A histidine on a helix, with methionine and isoleucine to one side and basic residues around it, marked the site on the target, a bacterial tail assembly chaperone. The binder was a nanobody. All structures and outcomes here were predicted by a structural model, and none was verified by measurement.

Target sequence: MCESLGTEPLESEIPVDYEDLPVDAQEALQIYNKLRDEWDGFNGVYLGKNYAGILDIFTILDVPVEDRRTLFDLINMIDRHRMKALAEEREARKSQK

Starting nanobody: EVQLVESGGGLVQAGGSLRLSCAASGFTFSNYIGTWYRQAPGKEREWVAAIDSDGDTLYADSVKGRFTISRDNSKNTVYLQMNSLKPEDTAVYYCNVLIIRGGSSFDYYWGQGTQVTVSS

Backbone model:
Amino acid sequence: MCESLGTEPLESEIPVDYEDLPVDAQEALQIYNKLRDEWDGFNGVYLGKNYAGILDIFTILDVPVEDRRTLFDLINMIDRHRMKALAEEREARKSQK
Amino acid sequence: EVQLVESGGGLVQAGGSLRLSCAASGFTFSNYIGTWYRQAPGKEREWVAAIDSDGDTLYADSVKGRFTISRDNSKNTVYLQMNSLKPEDTAVYYCNVLIIRGGSSFDYYWGQGTQVTVSS
Repeated sequence: MCESLGTEPLESEIPVDYEDLPVDAQEALQIYNKLRDEWDGFNGVYLGKNYAGILDIFTILDVPVEDRRTLFDLINMIDRHRMKALAEEREARKSQK
Repeated sequence: EVQLVESGGGLVQAGGSLRLSCAASGFTFSNYIGTWYRQAPGKEREWVAAIDSDGDTLYADSVKGRFTISRDNSKNTVYLQMNSLKPEDTAVYYCNVLIIRGGSSFDYYWGQGTQVTVSS
């Protein structure tokens, strides 16, 4: 109904509904953000995401079983990349002092 | 502003090869995940391969052993080497970059896409 202005709804305006989405980095990021962060508070070191409950998140979001391995692998890649980024940022602060 | 430009698509016969490039500009590089997706007409967008800042890679099962993702940080470019192409690989291929900043901020960008057509 609202698609009367010639906008291309398939790329920019389609709501992100996990059930209808291909597996990609954007979807992985959405689930990644639902996981709890782990810190070594004593040393200020980021330890990555806590994966407890990820199966429950997949279940709640109706993630098809056949997509779960790929999505898990992408989430893990994002997690490792962020851990590396935070570690590099921490080392840069030490070097400036 | 970040811009991604894909190139290297074209028409190729089954069994052939193509190398796609995704040239990125607008940011200083090492802290991103580069990803290739593809979308055939009337189909959902499908993840193909990803590469992180350390050069670690992941592949969809449908392309594993045939496609190789790589990156050249000096040129800010992500590549997809596609070998043993099949008609079912026919699609528009899109590059995506996920930039992960130290805090909780993530940015992502898409290219315009490049057509790959594999004839039998």

Numbering ran sequentially along each chain, not by an antibody scheme. The histidine was the target's H81, hydrogen-bonded at the start to the backbone of binder N31 and Y32 in CDR1. Binder I33 lay across target M77, I78 and H81, while framework W47 and CDR2 L58 covered the stretch around target L74. Binder D54 formed a salt bridge with target K84, and in CDR3, F106 reached target L29 and Y32. This design was the first reference, and swaps were carried forward only when a variant improved on the reference of the time.

The predicted interaction between the target and the L98->H, S104->T variant was essentially unaffected. In CDR3, histidine gave up the leucine's contact with target I78, and position 104 went from grazing target R82 to grazing L10 and S12. The pose shifted, costing binder N31 its bond to target H81 and binder I100 its contact with target I78. The contacts did not explain why these losses were tolerated.

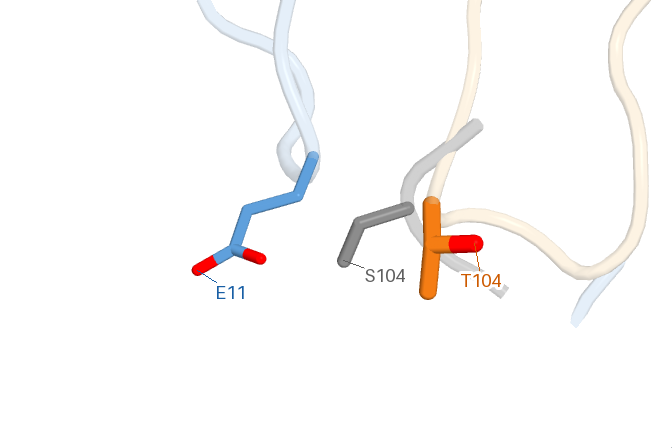
S104->T near target E11, with the old binder laid onto the new pose; in close-ups the old side chain is gray, the new one orange and target residues blue. In every panel, a dashed line is a polar contact in that particular model; only those that persist from model to model count as bonds in the text.

What L58->F with L98->F did, basically, was reduce predicted binding. Binder L58 had rested against target D73, L74 and M77, and binder L98 against target I78, but the variant could not be placed reliably. One of the rings may have been too bulky, though neither swap was tested alone.

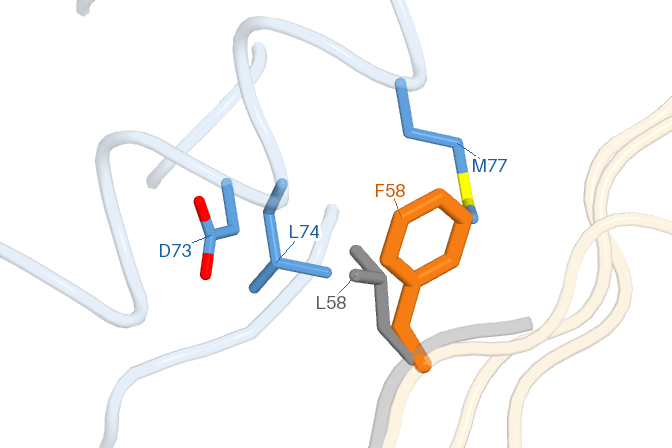
L58->F beside target D73, L74 and M77, with the variant laid onto the earlier design's pose.

For A50->P with L98->I, the computed outcome for engagement of the target was no real change. Proline in CDR2 settled against target M77, which alanine had only brushed. Isoleucine lost the contact with target I78, and binder N31 lost its backbone bond to target H81, so gain and loss may have cancelled.

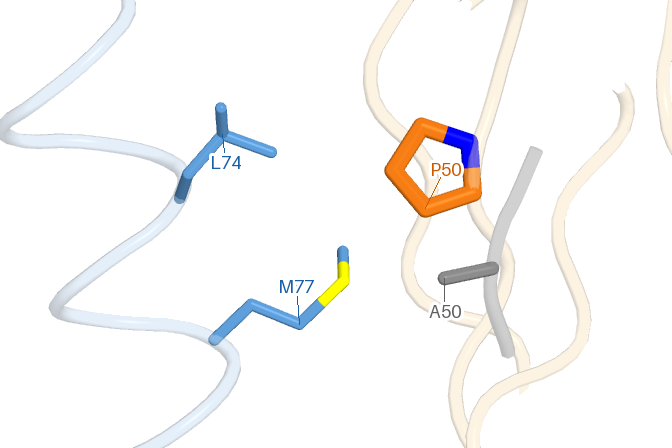
A50->P beside target L74 and M77.

The modelled interaction between the target and the I33->Y, D52->I, L98->M, I100->Q variant suffered badly. No dependable pose emerged. The original residues had together covered target M77, I78, H81 and R82, the middle of the site. A large tyrosine and a polar glutamine plausibly suited that partly greasy surface less well than the isoleucines they replaced.

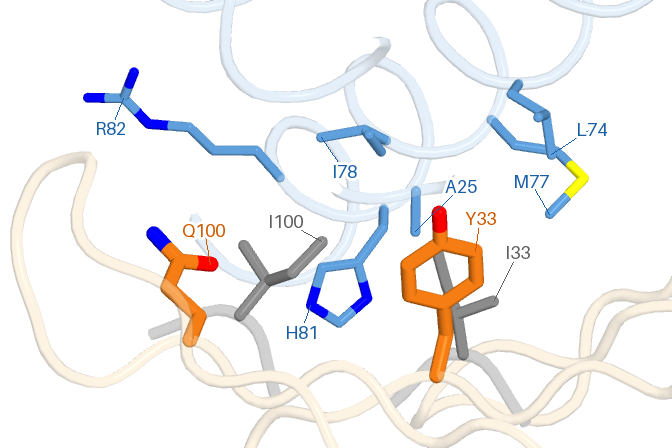
I33->Y and I100->Q among target A25, L74, M77, I78, H81 and R82.

What I100->M with Y108->F did was boost predicted binding. In a shifted pose, M100 stayed against target H81 and R82, let go of I78 and added a backbone hydrogen bond to H81. Further along CDR3, the tyrosine had made no lasting contact, whereas F108 nestled against target P15, L21 and L29. Removing the hydroxyl probably made the ring easier to bury in this nonpolar patch. The variant became the reference, with both swaps.

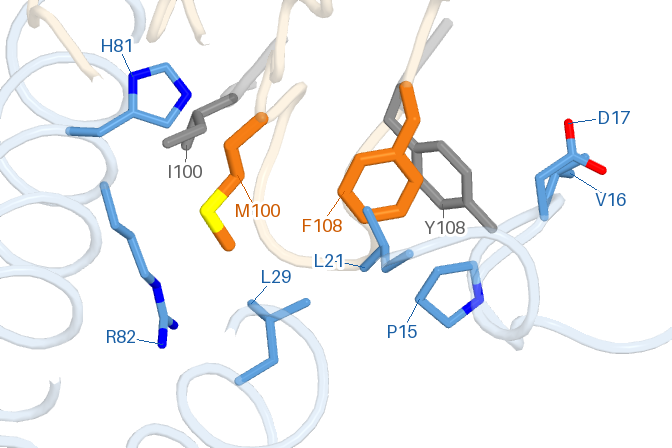
I100->M and Y108->F with target P15, L21, L29, H81 and R82.

The outcome of S53->G, I99->G, S104->N and S105->G for engagement of the target was a predicted loss. Glycine in CDR2 removed the hydrogen bond from binder S53 to target K84. The CDR3 positions made little or no contact before or after, although the added glycines may have loosened that loop.

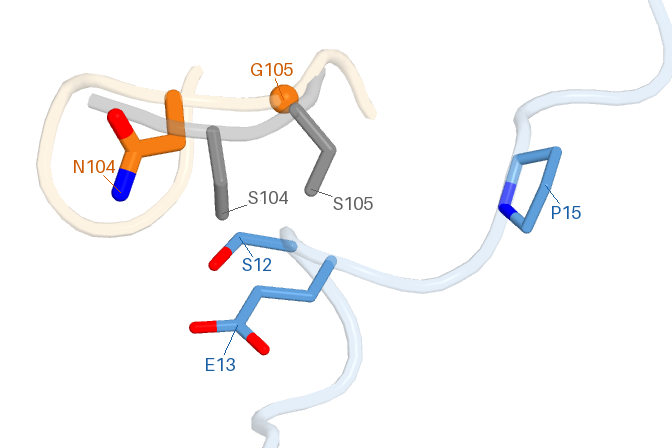
S104->N and S105->G near target S12, E13 and P15.

With binder swaps Y32->F, L98->S, S105->N and F108->Y, the computed interaction suffered. Of the target patch that phenylalanine had covered, tyrosine kept only L21, and binder I33 came away from target I78. The other swapped positions were marginal in both models. A new backbone bond from binder G102 to target E89 apparently did not make up for the lost nonpolar contact.

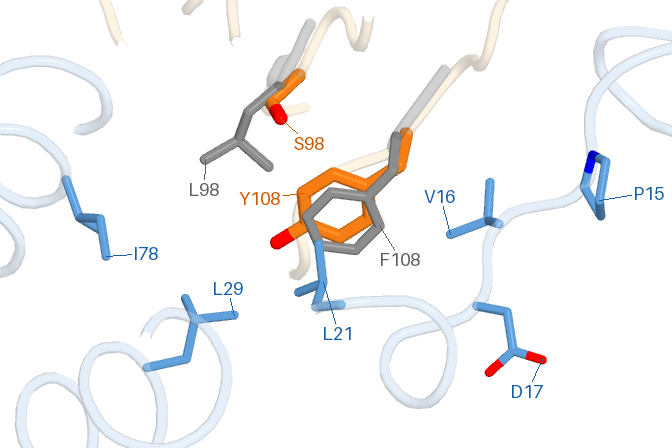
F108->Y and L98->S with target P15, L21, L29 and I78.

D54->Y with M100->L basically left predicted binding as it was. In CDR2, tyrosine traded the salt bridge to target K84 for packing against H81 and K84. Leucine stayed on target H81 but lost the backbone bond and the contact with R82. As the pose moved, framework Y37 met target D24 and bonded to the backbone of A25, perhaps in compensation. Neither swap was kept.

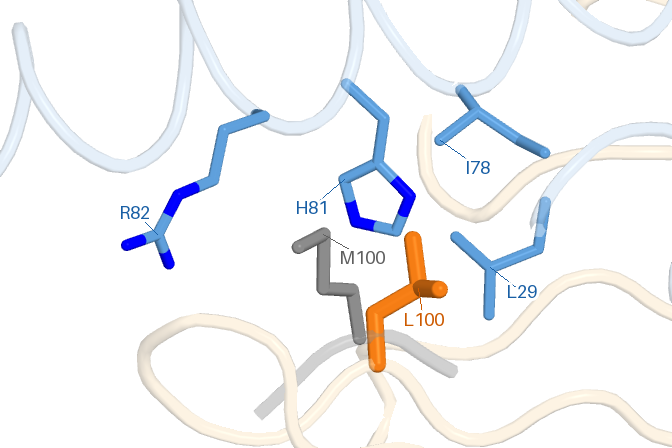
M100->L among target L29, I78, H81 and R82.

The modelled result of N31->T with F108->Y was a loss of engagement. In the reference, binder N31 hydrogen-bonded to target H81 and leaned on K84, while the shorter threonine only skimmed H81. Tyrosine had no stable hold on target P15, L21 or L29. Binder D54 gained packing against target K84, but binder K64 came near the like-charged target R69, so several changes could have contributed.

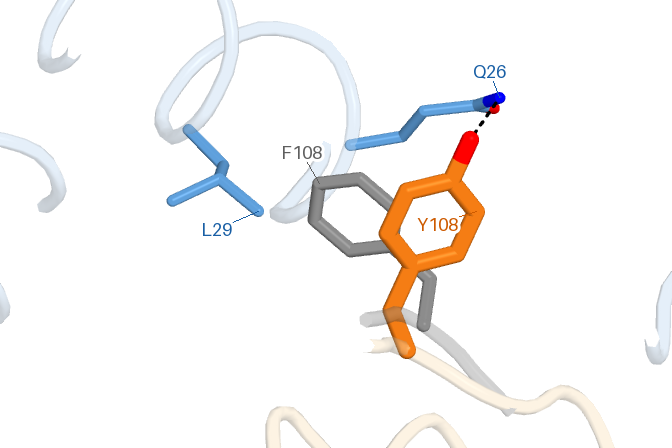
F108->Y near target Q26 and L29, with the old binder laid onto the new pose.

The interaction between the target and the D52->T, F106->T variant was predicted to suffer. T52 still touched target M77 but had no charge for the salt bridge that aspartate made with R80. T106 lost the ring's contacts with target L29, Y32 and I78, probably for lack of reach. Binder M100 picked up target I78, while binder S53 lost its bond to target K84.

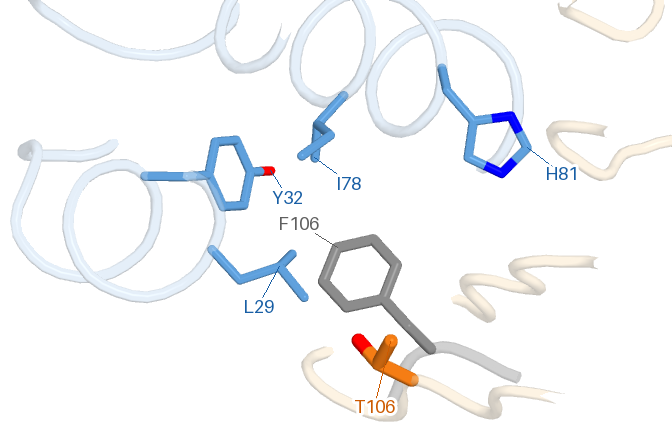
F106->T with target L29, Y32, I78 and H81.

What I33->S with S105->M did was sharply reduce expected binding. The model found no trustworthy placement. Binder S105 had held no steady contact, while I33 had spanned target M77, I78 and H81. Putting a small polar side chain at that central position seemed the likelier cause.

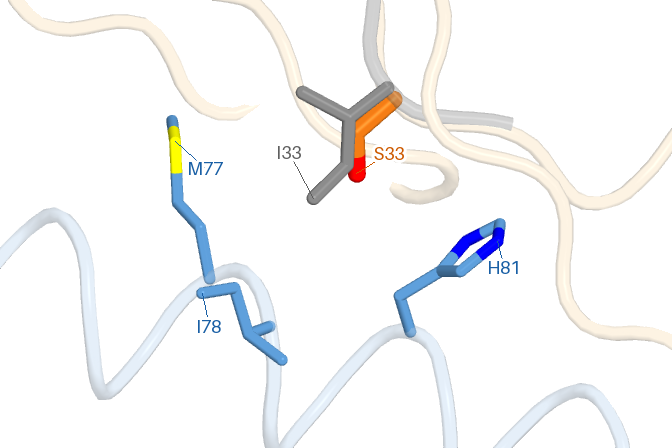
I33->S against target M77, I78 and H81.

For L98->I with F106->H, the computed outcome was a loss of engagement. The smaller, more polar histidine kept target L29 but lost target Y32 and I78, and isoleucine also came to rest on L29. The pose shifted, moving binder Y37 from target P22 to D24 and A25, and binder F108 from target L21 to Q26. Binder M100 also lost its backbone bond to target H81.

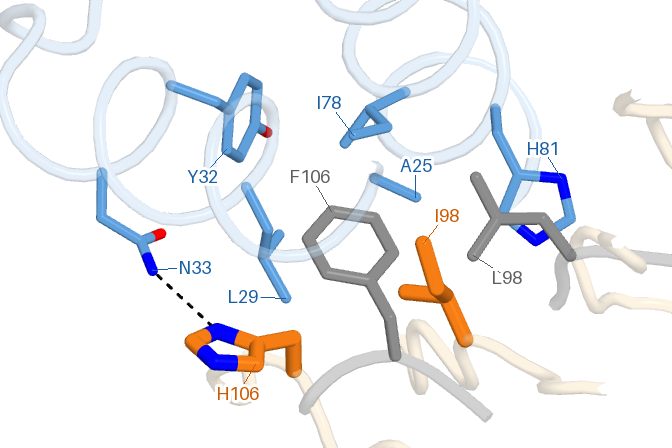
F106->H and L98->I among target A25, L29, Y32, I78 and H81.

The predicted interaction between the target and the I99->R, D107->K variant benefited. The contacts hardly explained it, since arginine brushed target H81 as isoleucine had, and lysine only grazed target P15. The swaps made CDR3 more positive, which may have suited a target that is acidic overall, notably around E13, D17 and D20. Both passed into the new reference.

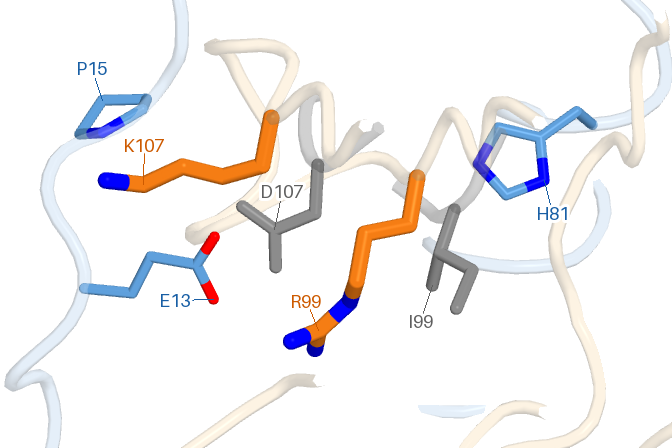
I99->R and D107->K near target E13, P15 and H81.

The basic effect of S53->Y with F108->W was to reduce modelled binding. Tyrosine replaced the serine's hydrogen bond to target K84 with simple packing. Tryptophan kept target L21 but exchanged the nonpolar L29 for the charged D17. Both larger residues still met the target, but perhaps with a poorer chemical match.

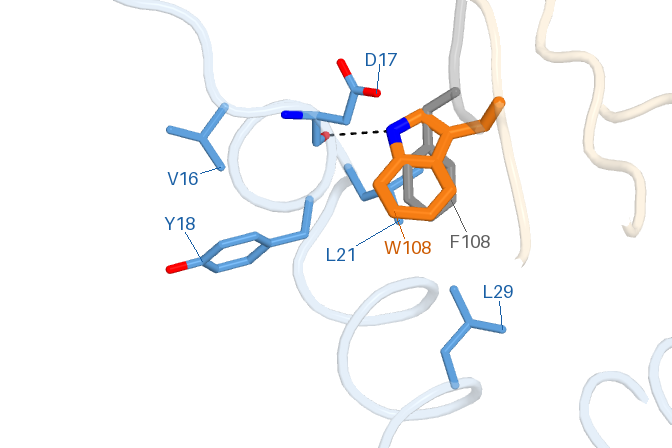
F108->W with target V16, D17, Y18, L21 and L29.

The outcome of the binder swaps Y32->M and L58->I was a predicted loss of engagement. Isoleucine covered the same target residues as leucine, D73, L74 and M77. M32 gained a backbone bond to target H81, but its neighbour N31 lost its own bond to H81 and its packing against H81 and K84. That suggested a disturbed CDR1, without ruling out a cost at position 58.

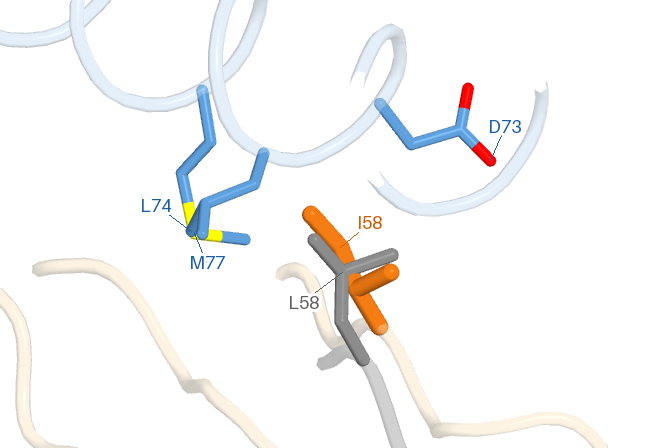
L58->I beside target D73, L74 and M77.

In the F108->Y, Y109->G variant, the computed interaction suffered heavily. The pose changed, and the ring at 108 left target L21 and L29 for the polar S12 and E13. Binder R101 reached target P9, but binder N31 lost its packing and binder G103 its backbone bond to target R82. Binder Y109 had made no steady target contact, so it may have served to support the shape of CDR3.

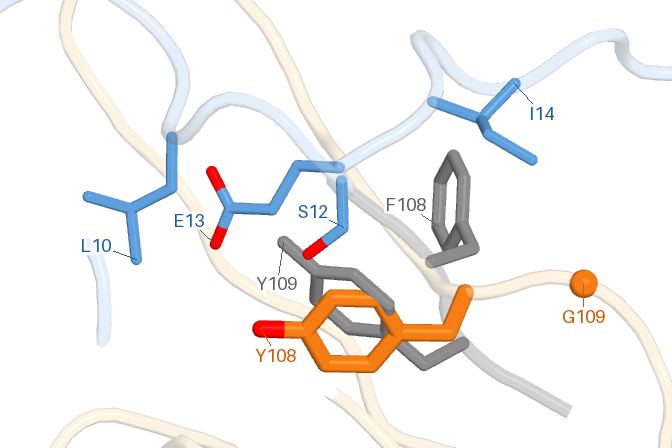
F108->Y and Y109->G near target L10, S12, E13 and I14, with the old binder laid onto the new pose.

Together, F29->S, L98->F, R101->K and F108->M boosted predicted binding. F98 bridged target L29 and I78, where leucine had made only glancing contact. The flexible M108 left target L29 and lay along P15, D17 and L21, so the two side chains seemed to divide the nonpolar surface between them. Binder S29 merely brushed target E88, and K101 stayed clear. Binder Y37 gained target L21, while binder N31 lost packing against target H81 and binder G103 its bond to target R82. This variant became the reference. L98->F had earlier been part of a loss alongside L58->F, so its worth probably depended on the surrounding sequence.

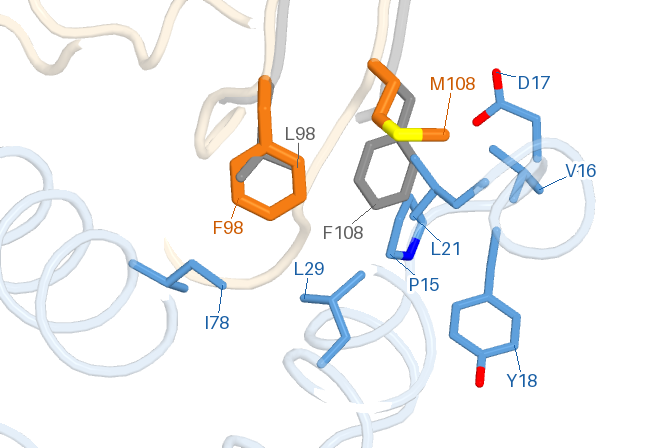
F108->M and L98->F with target P15, D17, L21, L29 and I78.

The modelled outcome of G102->D, G103->A, S104->T and F106->L was a large loss of engagement. In the reference, binder F106 touched target E13, P15, Y32, I78 and R82, and both it and S104 made backbone hydrogen bonds to target S12. Neither L106 nor T104 held any of this, and binder Y37, M108 and W110 lost target L21, D17 and D20, respectively. D102 found no partner. A backbone bond from A103 to target R82 and contact between binder N31 and target E88 were apparently small recompense.

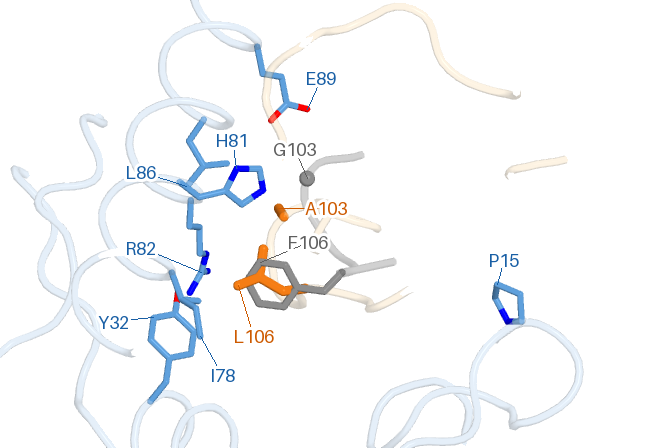
F106->L and G103->A with target P15, Y32, I78, R82, L86 and E89.

With binder swaps S29->P, N31->K, Y32->R and F106->W, the predicted interaction suffered severely. P29 and R32 made little or no contact, and K31 formed a salt bridge with target E88 in place of the asparagine's hydrogen bonds to H81. Tryptophan lost the backbone bond to target S12 and sat on L29, I78 and H81 in a shifted pose. Binder F98 lost target L29 and I78, and binder I33 also lost I78, suggesting that the larger ring had crowded them out.

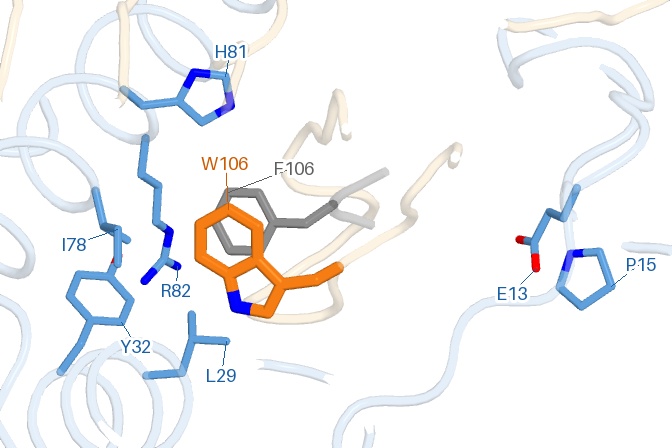
F106->W among target E13, P15, L29, Y32, I78, H81 and R82.

The best design overall carried F29->S, L98->F, I99->R, I100->M, R101->K, D107->K and Y108->M relative to the start. It was predicted to bind far better than the starting nanobody, with moderate confidence in the modelled interface.

Final nanobody: EVQLVESGGGLVQAGGSLRLSCAASGFTSSNYIGTWYRQAPGKEREWVAAIDSDGDTLYADSVKGRFTISRDNSKNTVYLQMNSLKPEDTAVYYCNVFRMKGGSSFKMYWGQGTQVTVSS

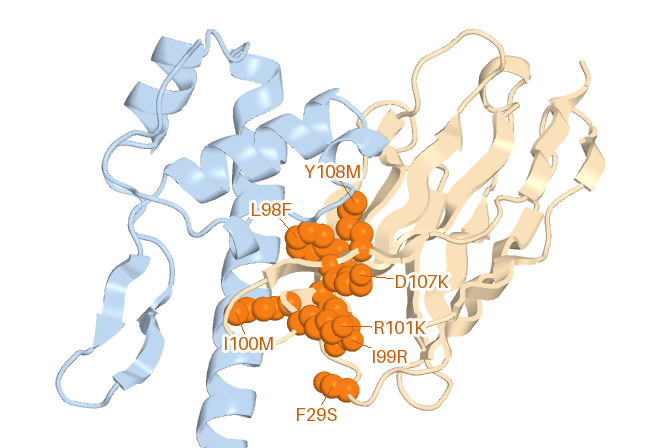
The whole final complex, with the target pale blue, the binder pale orange and side chains that differ from the start as orange spheres.

The predictions favored a nonpolar core over target L29, M77 and I78, with isoleucine at binder position 33, phenylalanine at 98 and 106, and W47 and L58 extending the cover to target L74. They favored methionine at 100 beside target H81 and R82, and methionine or phenylalanine at 108 against target P15 and L21. Around this core they favored polar partners, namely binder N31 for target H81, S53 and D54 for target K84, and D52 and D56 for target R80, although one variant gave up D54 without evident cost. Positive charge at binder 99 and 107 helped as a pair.

Because swaps always came in groups, the cautions remained inferences. The predictions went against variants with serine or tyrosine at binder 33, any tested replacement at 31, 52, 53, 58 or 106, tyrosine or tryptophan at 108, or extra glycines in CDR3.